The binder covers a surface of archemetzincin, from a Bryobacterales bacterium, that is built mostly of loops, together with a short stretch of strand and a few helical residues. The binder itself is a 123-residue nanobody.

Target sequence: MRRLDRRFDPQAAYDITRRQYGSALLLRRLVEAAPPGAVKILGLTEHDLFIPMLSFLFGQAQVGGVAALVSLARLRPEFHGWPPEPALLRERARKECFHELGHAFGLVHCEDRGCVMSLSTALAQVDAKRAEYCQDCQALLPRAGFGSEDQ

Starting nanobody: QVQLQESGGGLVQAGSSLRLACAATGSSLSLYIVGWYRQAPGKQRGMVAIIFDDGSTIYADSVKGRFTISRDNAKNTVYLQMNSLKPEDTATYYCHAYDLYLRVNDDDDYEYWGQGTQVTVSS

This is the structural model for those sequences.
Amino acid sequence: MRRLDRRFDPQAAYDITRRQYGSALLLRRLVEAAPPGAVKILGLTEHDLFIPMLSFLFGQAQVGGVAALVSLARLRPEFHGWPPEPALLRERARKECFHELGHAFGLVHCEDRGCVMSLSTALAQVDAKRAEYCQDCQALLPRAGFGSEDQ
Amino acid sequence: QVQLQESGGGLVQAGSSLRLACAATGSSLSLYIVGWYRQAPGKQRGMVAIIFDDGSTIYADSVKGRFTISRDNAKNTVYLQMNSLKPEDTATYYCHAYDLYLRVNDDDDYEYWGQGTQVTVSS
């Protein structure tokens, strides 16, 4: 994995009325930033995200595409008035990163509520699912040696 | 590209029912988030109901228990069943679809709107 030394201005994605950033435009910027031959690029942001239909989302990816985006903003306990808890943030971020990368590898939402690919519209749903693909979703992932197939 | 066409609106008396349909052409709605929105004259457009790709739903408080959103992927159509209609439900109703998975090309908006269908509820 190579770290990109590129910066882009997210202000074009900012909606001043919402005080949030449009996730689709940020994803487009990530696609443009991906080096040739990159398998996937994952963007982490502190900015709060929206799409036109929803008041927020935790992340987004283009299904089968190169880019995945995760916002840490609402995953942080302190966003919701609770004290910081780094281990909880890391676990929530791991789940959302697996979820959005799963989309980038071609997965859609899963009906198994314990699967990381299940839809989460609230933090409680993120906390209730595992940081793991269920057997059915795992079987749909590319066989190019990704993740849990090693060993 | 998705084209959305609403139907099923009309003039009805309070307490009546109507069923709106949003039929799509050009692409399957099965992986879209689809919603019904309404706008009365002089008001902001507001969410009525949303159905996600996994079938889960969200409703505005003002319609909960009276309206039901549903999806028929075989007909590429989303419905809004409106029961116990009230005069305050009078509005133009719009179908809205968003491609959460951003599947097609990098130039397009990922949202699509229908032309609207009028619902008028008389007392």

Numbering runs sequentially along each chain, with no antibody scheme applied. Nothing here has been measured: the structures and all effects on binding are computed predictions. Each candidate is made from the current lead, initially the starting nanobody, and compared with it.

## Candidate 1: Tyr98 and Tyr101

For Tyr98 to Asn with Tyr101 to His, both in CDR3, the predicted change in binding is a large decrease. In the lead, Tyr98 lies against the target's Ile51, Pro52 and Met53 and hydrogen-bonds to its Gln60. Tyr101 pairs backbones with target Val63, rests against Val63, His103, Val108 and His109, and hydrogen-bonds to His109. The smaller replacements probably cannot span these sites, though the candidate has no reliable placement to inspect.

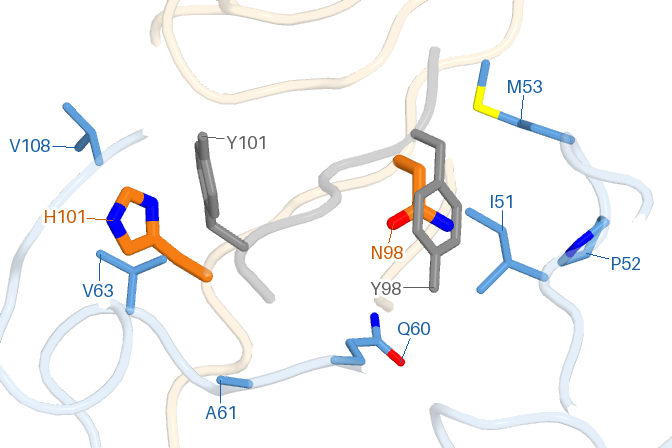
Tyr98 to Asn and Tyr101 to His, with old side chains gray, new ones orange, and target residues, including Met53, Gln60 and Val63, blue. In every panel, a dashed line is a polar contact in that particular model; some don't hold up in repeat predictions, and the text doesn't count them.

## Candidate 2: Leu102 and Tyr110

When Leu102 to Glu and Tyr110 to Phe are modeled in CDR3, the complex is strongly destabilized. Glu102 gains a salt bridge to target Arg28, and Phe110 settles against target Ala24 and Arg28. However, position 102 gives up target Ala24, Gln60 and its backbone hydrogen bond to Gln62, while Tyr101 leaves target Val108. The new ion pair may not repay those losses.

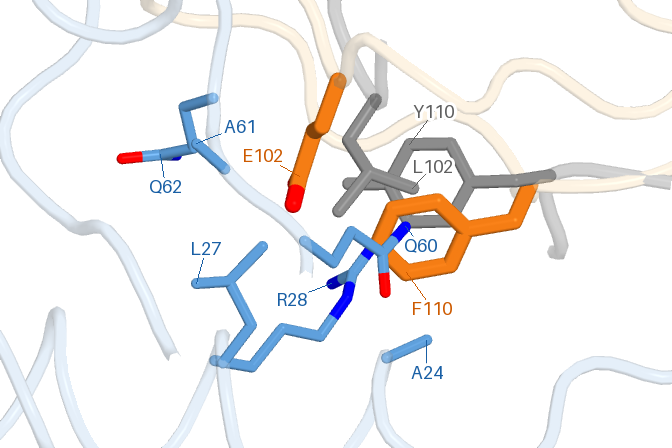
Leu102 to Glu and Tyr110 to Phe, with target Ala24, Arg28, Gln60 and Gln62.

## Candidate 3: Leu100 and Glu111

In terms of predicted binding, Leu100 to Ile with Glu111 to Asp is an improvement over the current lead. Both sit in CDR3. Ile100 keeps the backbone hydrogen bond to target Gln60 but loses leucine's packing there, and Asp111 meets target Pro52 as the glutamate does. These contacts do not explain the gain. Both substitutions are carried forward.

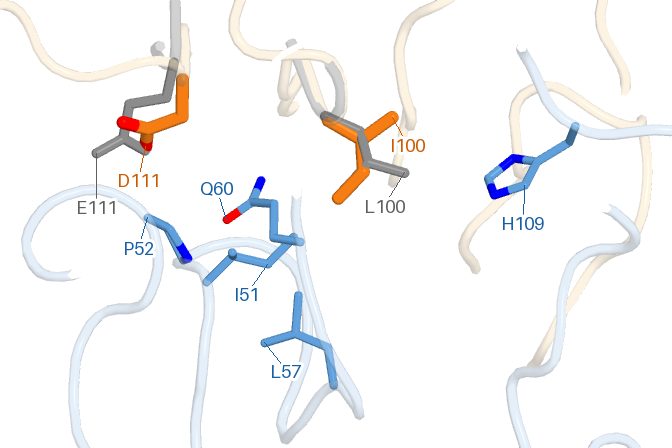
Leu100 to Ile and Glu111 to Asp, with target Ile51, Pro52 and Gln60.

## Candidate 4: Phe52 and Asp107

Phe52 to Val in CDR2, with Asp107 to Gln in CDR3, weakens predicted affinity. The phenyl ring covers the target's Leu54, Leu119 and Thr121, whereas valine reaches only Leu119. Gln107 adds a backbone hydrogen bond to target Arg28, but framework Tyr37 loses its bond to the target's Met53 backbone. Reduced hydrophobic burial is a plausible cause.

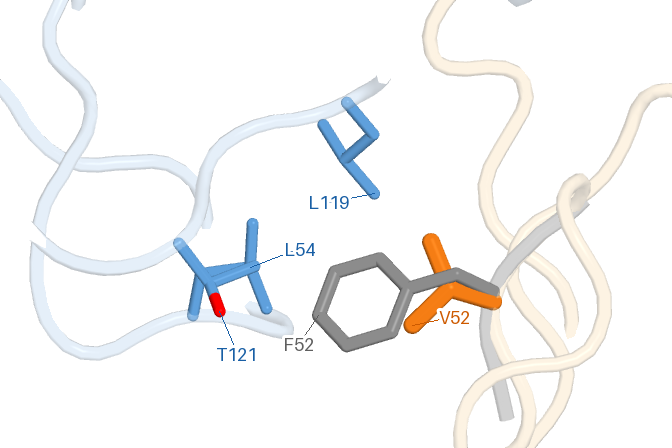
Phe52 to Val, with target Leu54, Leu119 and Thr121.

## Candidate 5: Ile33 and Tyr101

As far as modeled binding goes, Ile33 to Leu in CDR1 with Tyr101 to Ser is highly detrimental. Leu33 only grazes target Met53, where isoleucine sits firmly. Serine exchanges the whole tyrosine network for a backbone hydrogen bond to target Gln62. The nanobody shifts and its Asp53 loses a hydrogen bond to target His109, suggesting that an anchor has gone.

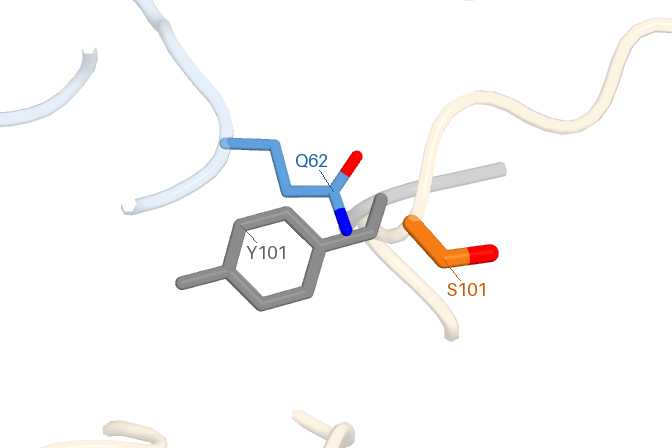
Tyr101 to Ser beside target Gln62, with the old binder superposed on the new pose.

## Candidate 6: Ile33 and Asp54

For Ile33 to Phe with Asp54 to Leu in CDR2, the computed change in binding is an increase. Phe33 retains target Met53 and extends to His109 and Leu119. Asp54 in the lead touches target Leu119 and forms a salt bridge with Arg113; the leucine instead lies along the target's His109, Cys110 and Glu111. Broader packing seems to outweigh the lost ion pair, though neither substitution can be credited alone. This candidate becomes the current lead.

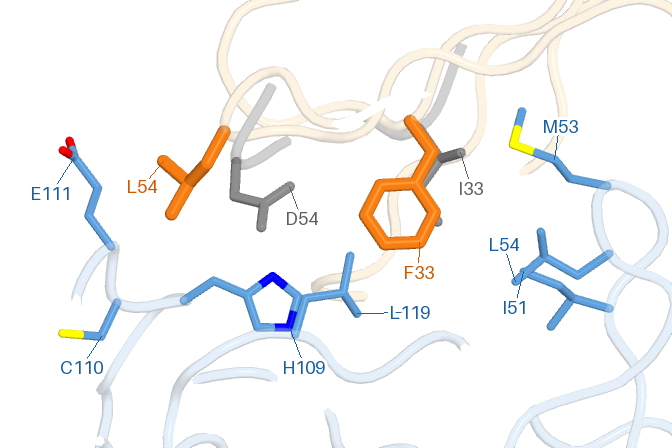
Ile33 to Phe and Asp54 to Leu, with target Met53, His109, Cys110, Glu111 and Leu119.

## Candidate 7: Asp53 and Ile100

When Asp53 to Val in CDR2 and Ile100 to Asp are modeled, the complex is greatly destabilized, and its geometry is uncertain. Valine's side chain cannot reproduce the hydrogen bond from Asp53 to target His109. Asp100 would put a charge where isoleucine brushes the target's nonpolar Ile51 and Ala61. Either could be responsible.

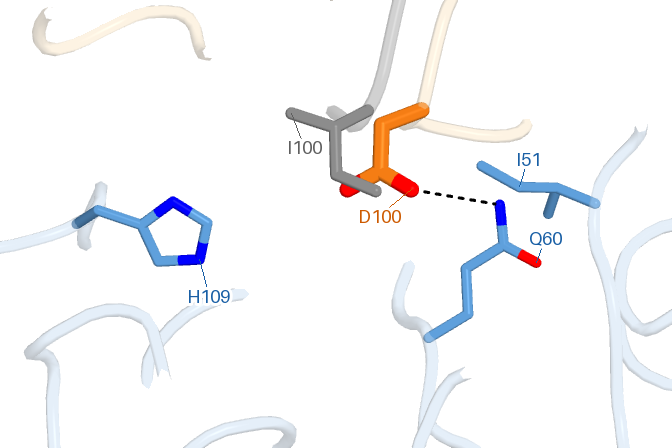
Ile100 to Asp, with target Ile51, Gln60 and His109.

## Candidate 8: Tyr98 and Tyr101

In predicted binding, Tyr98 to Phe with Tyr101 to Thr is a step backward. Phe98 still covers target Ile51 and Met53 but, lacking the hydroxyl, loses the bond to Gln60. Thr101 preserves packing and backbone pairing with target Val63 while letting go of His103, Val108 and His109. The surviving contacts apparently cannot stand in for the full tyrosines.

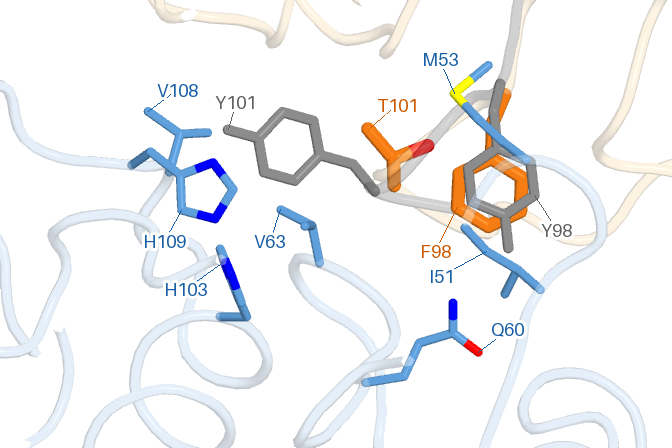
Tyr98 to Phe and Tyr101 to Thr, with target Met53, Gln60, Val63 and His109.

## Candidate 9: Leu54 and Asp108

Changing the binder's Leu54 to Val and CDR3 Asp108 to Trp leaves predicted affinity about as it is. Val54 keeps target His109 and exchanges Cys110 and Glu111 for Leu119. Trp108 replaces a salt bridge to target Arg28 with packing across Leu27, Arg28 and Val31. The trades may simply cancel, and neither substitution is kept.

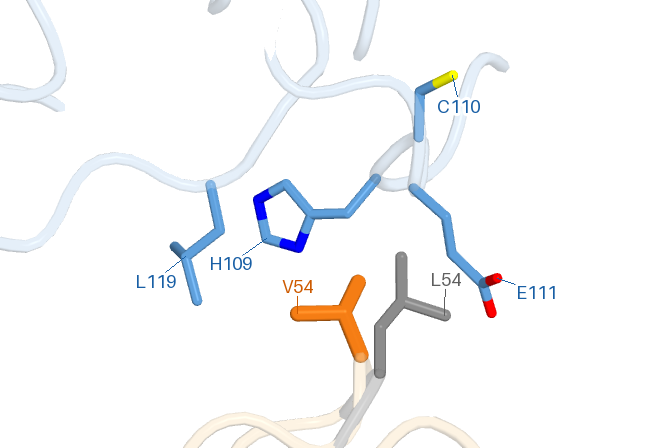
Binder Leu54 to Val, with target His109, Cys110, Glu111 and Leu119.

## Candidate 10: Ile50 and Ile100

Where computed binding is concerned, Ile50 to Leu in CDR2 with Ile100 to Leu is severely detrimental. Position 50 still meets target Met53 and position 100 remains marginal, although binder Tyr37 no longer rests on that methionine. Isoleucine's beta branch may help shape the loops, but the contacts hardly account for so large a loss.

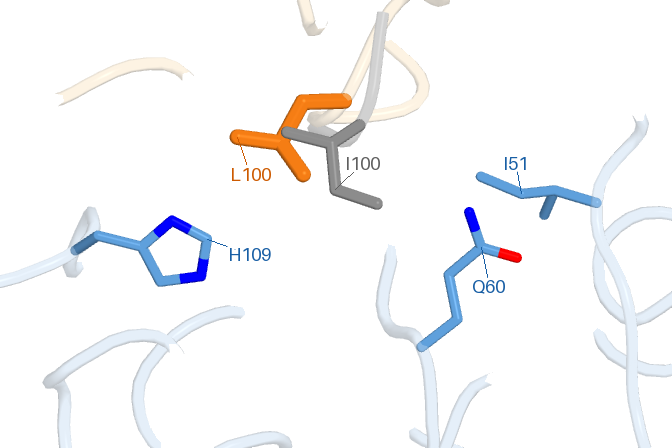
Ile100 to Leu, with target Ile51, Gln60 and His109.

## Candidate 11: Tyr98 and Asp111

With Tyr98 to Phe and Asp111 to Phe, predicted binding shows a steep decrease. The hydrogen bond to target Gln60 again disappears. Phe111 adds target Ile51 to the existing Pro52 contact, but binder His96 loses that proline, so the new ring may be crowding its neighbor.

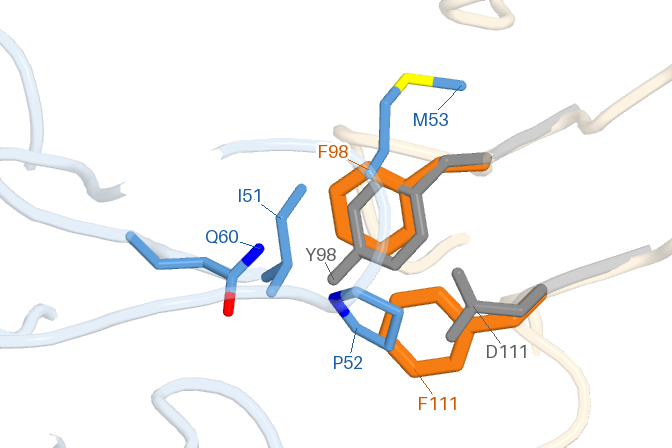
Tyr98 to Phe and Asp111 to Phe, with target Ile51, Pro52, Met53 and Gln60.

## Candidate 12: Tyr101 and Tyr110

When Tyr101 to Phe and Tyr110 to Phe are modeled, the complex is much less stable. Phe110 draws closer to target Ala24. Phe101 keeps target Val63 and Val108 but loses His103, His109 and the backbone pairing. This suggests that the Tyr101 hydroxyl helps seat the ring, although Phe110, also present in candidate 2, may share the blame.

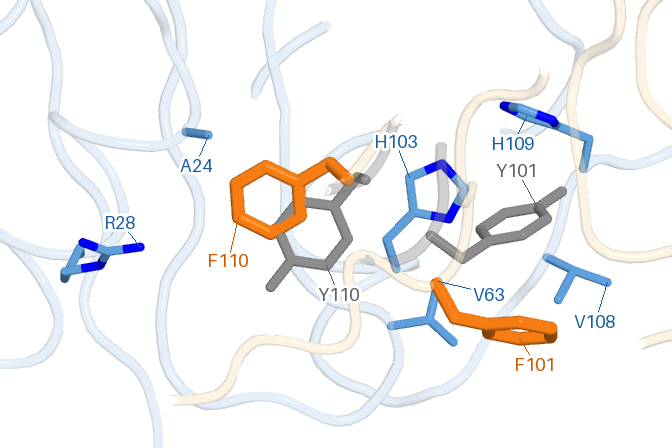
Tyr101 to Phe and Tyr110 to Phe, with target Ala24, Val63, Val108 and His109.

## Candidate 13: Asp53 and Tyr98

In terms of expected binding, Asp53 to Phe with Tyr98 to Asp is a long step back from the current lead. No dependable pose emerges. Phe53 presumably forfeits the hydrogen bond to target His109, while Asp98 would offer the hydrophobic target residues Ile51 and Met53 a carboxylate in place of a ring.

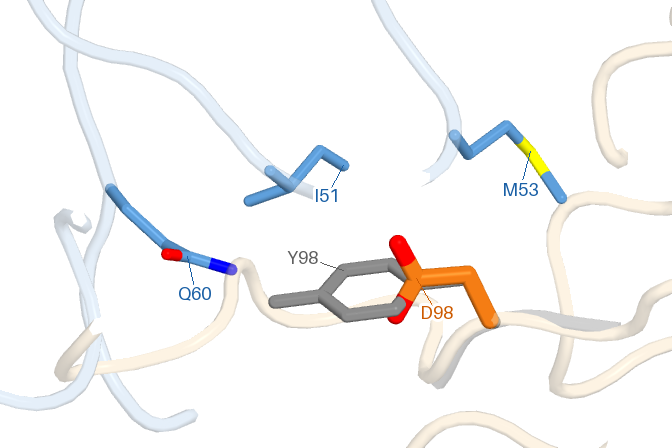
Tyr98 to Asp, superposed on the earlier pose, with target Ile51, Met53 and Gln60.

## Candidate 14: Phe52 and Tyr101

Phe52 to Asp with Tyr101 to Asn sharply weakens predicted affinity. The nanobody cannot be placed with confidence, so its new contacts are unknown. Short polar side chains probably leave bare both the target's Leu119 patch and its site between Val63 and His109, which the rings cover in the lead.

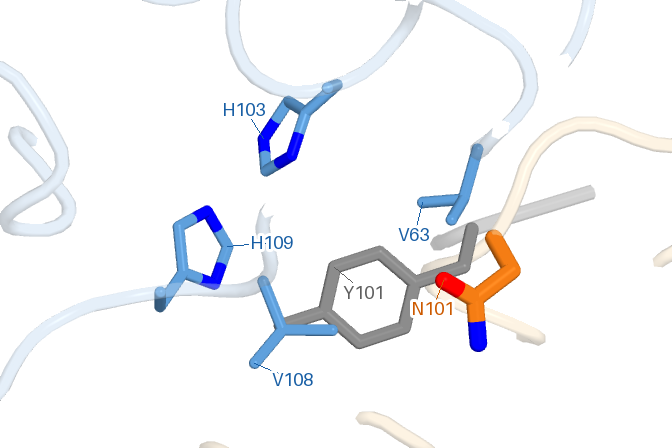
Tyr101 to Asn, superposed on the earlier pose, with target Val63, His103, Val108 and His109.

## Candidate 15: Asp53 and Leu102

As far as predicted binding goes, Asp53 to Phe with Leu102 to Trp is very damaging. The binding mode is unresolved. Tryptophan may be too bulky where leucine fits against target Gln60 and Gln62, but removing the Asp53 hydrogen bond to target His109 could suffice.

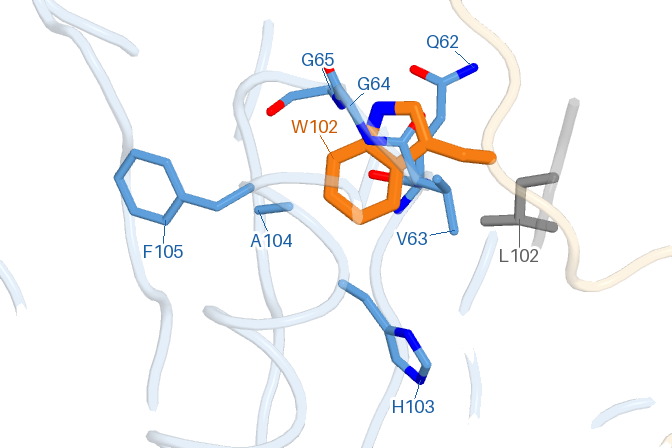
Leu102 to Trp, superposed on the earlier pose, with target Gln62, Val63, His103 and Phe105.

## Candidate 16: Phe52 and Tyr101

For Phe52 to Ser with Tyr101 to Asn, the computed change in binding is a large drop. Of the target surface that the rings cover, Ser52 merely skims Leu119 and Asn101 holds only Val63. Binder Tyr37 and His96 also lose their packing against target Met53 and Pro52 respectively, suggesting that the wider interface loosens.

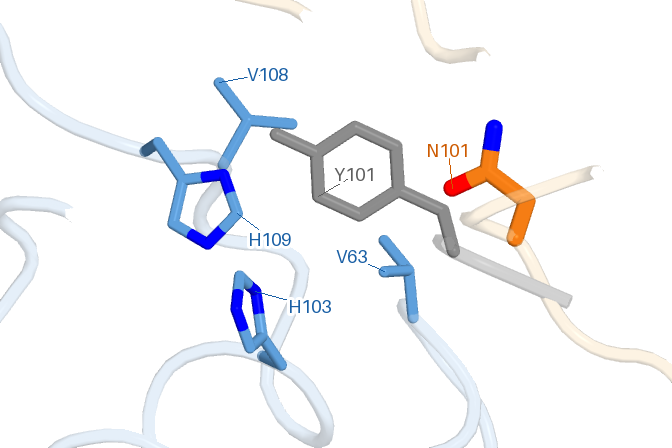
Tyr101 to Asn, with target Val63, His103, Val108 and His109.

## The final design and its interface

The best design is candidate 6, which carries Ile33 to Phe, Asp54 to Leu, Leu100 to Ile and Glu111 to Asp. It is predicted to bind far better than the start, with a confidently modeled interface.

Final sequence: QVQLQESGGGLVQAGSSLRLACAATGSSLSLYFVGWYRQAPGKQRGMVAIIFDLGSTIYADSVKGRFTISRDNAKNTVYLQMNSLKPEDTATYYCHAYDIYLRVNDDDDYDYWGQGTQVTVSS

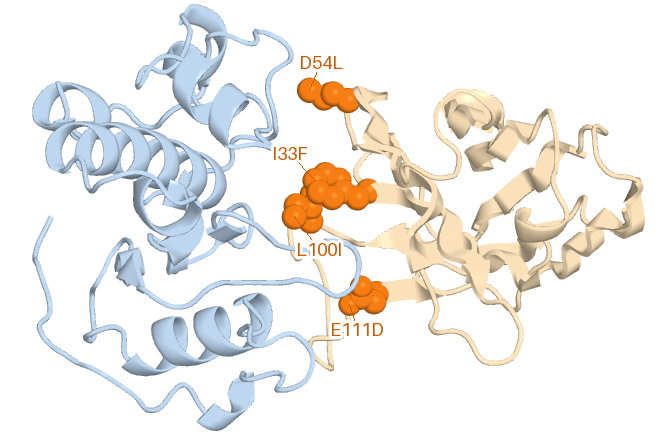
The final complex, with the target pale blue, the binder pale orange and side chains that differ from the start as orange spheres.

Because substitutions come in pairs, preferences at single positions are inferences. The predictions favor tyrosine at binder positions 98 and 101, where a ring supplies packing and a hydroxyl can reach target Gln60 or His109 respectively. They favor surrounding target Met53 with the binder's Phe33, Tyr37, Ile50, His96 and Tyr98, and covering target Leu119 with Phe33 and Phe52. Beside target His109, they prefer a small hydrogen-bonding residue, Asp53, followed by an aliphatic one at 54.

In CDR3, Ile100, Leu102 and Asp111 are the favored set, while position 108 appears to accept either a salt bridge or aromatic packing at target Arg28. The predictions argue against shrinking the central aromatics, removing the hydroxyls at 98 and 101, making position 53 hydrophobic, or placing acidic side chains at 52, 98, 100 or 102.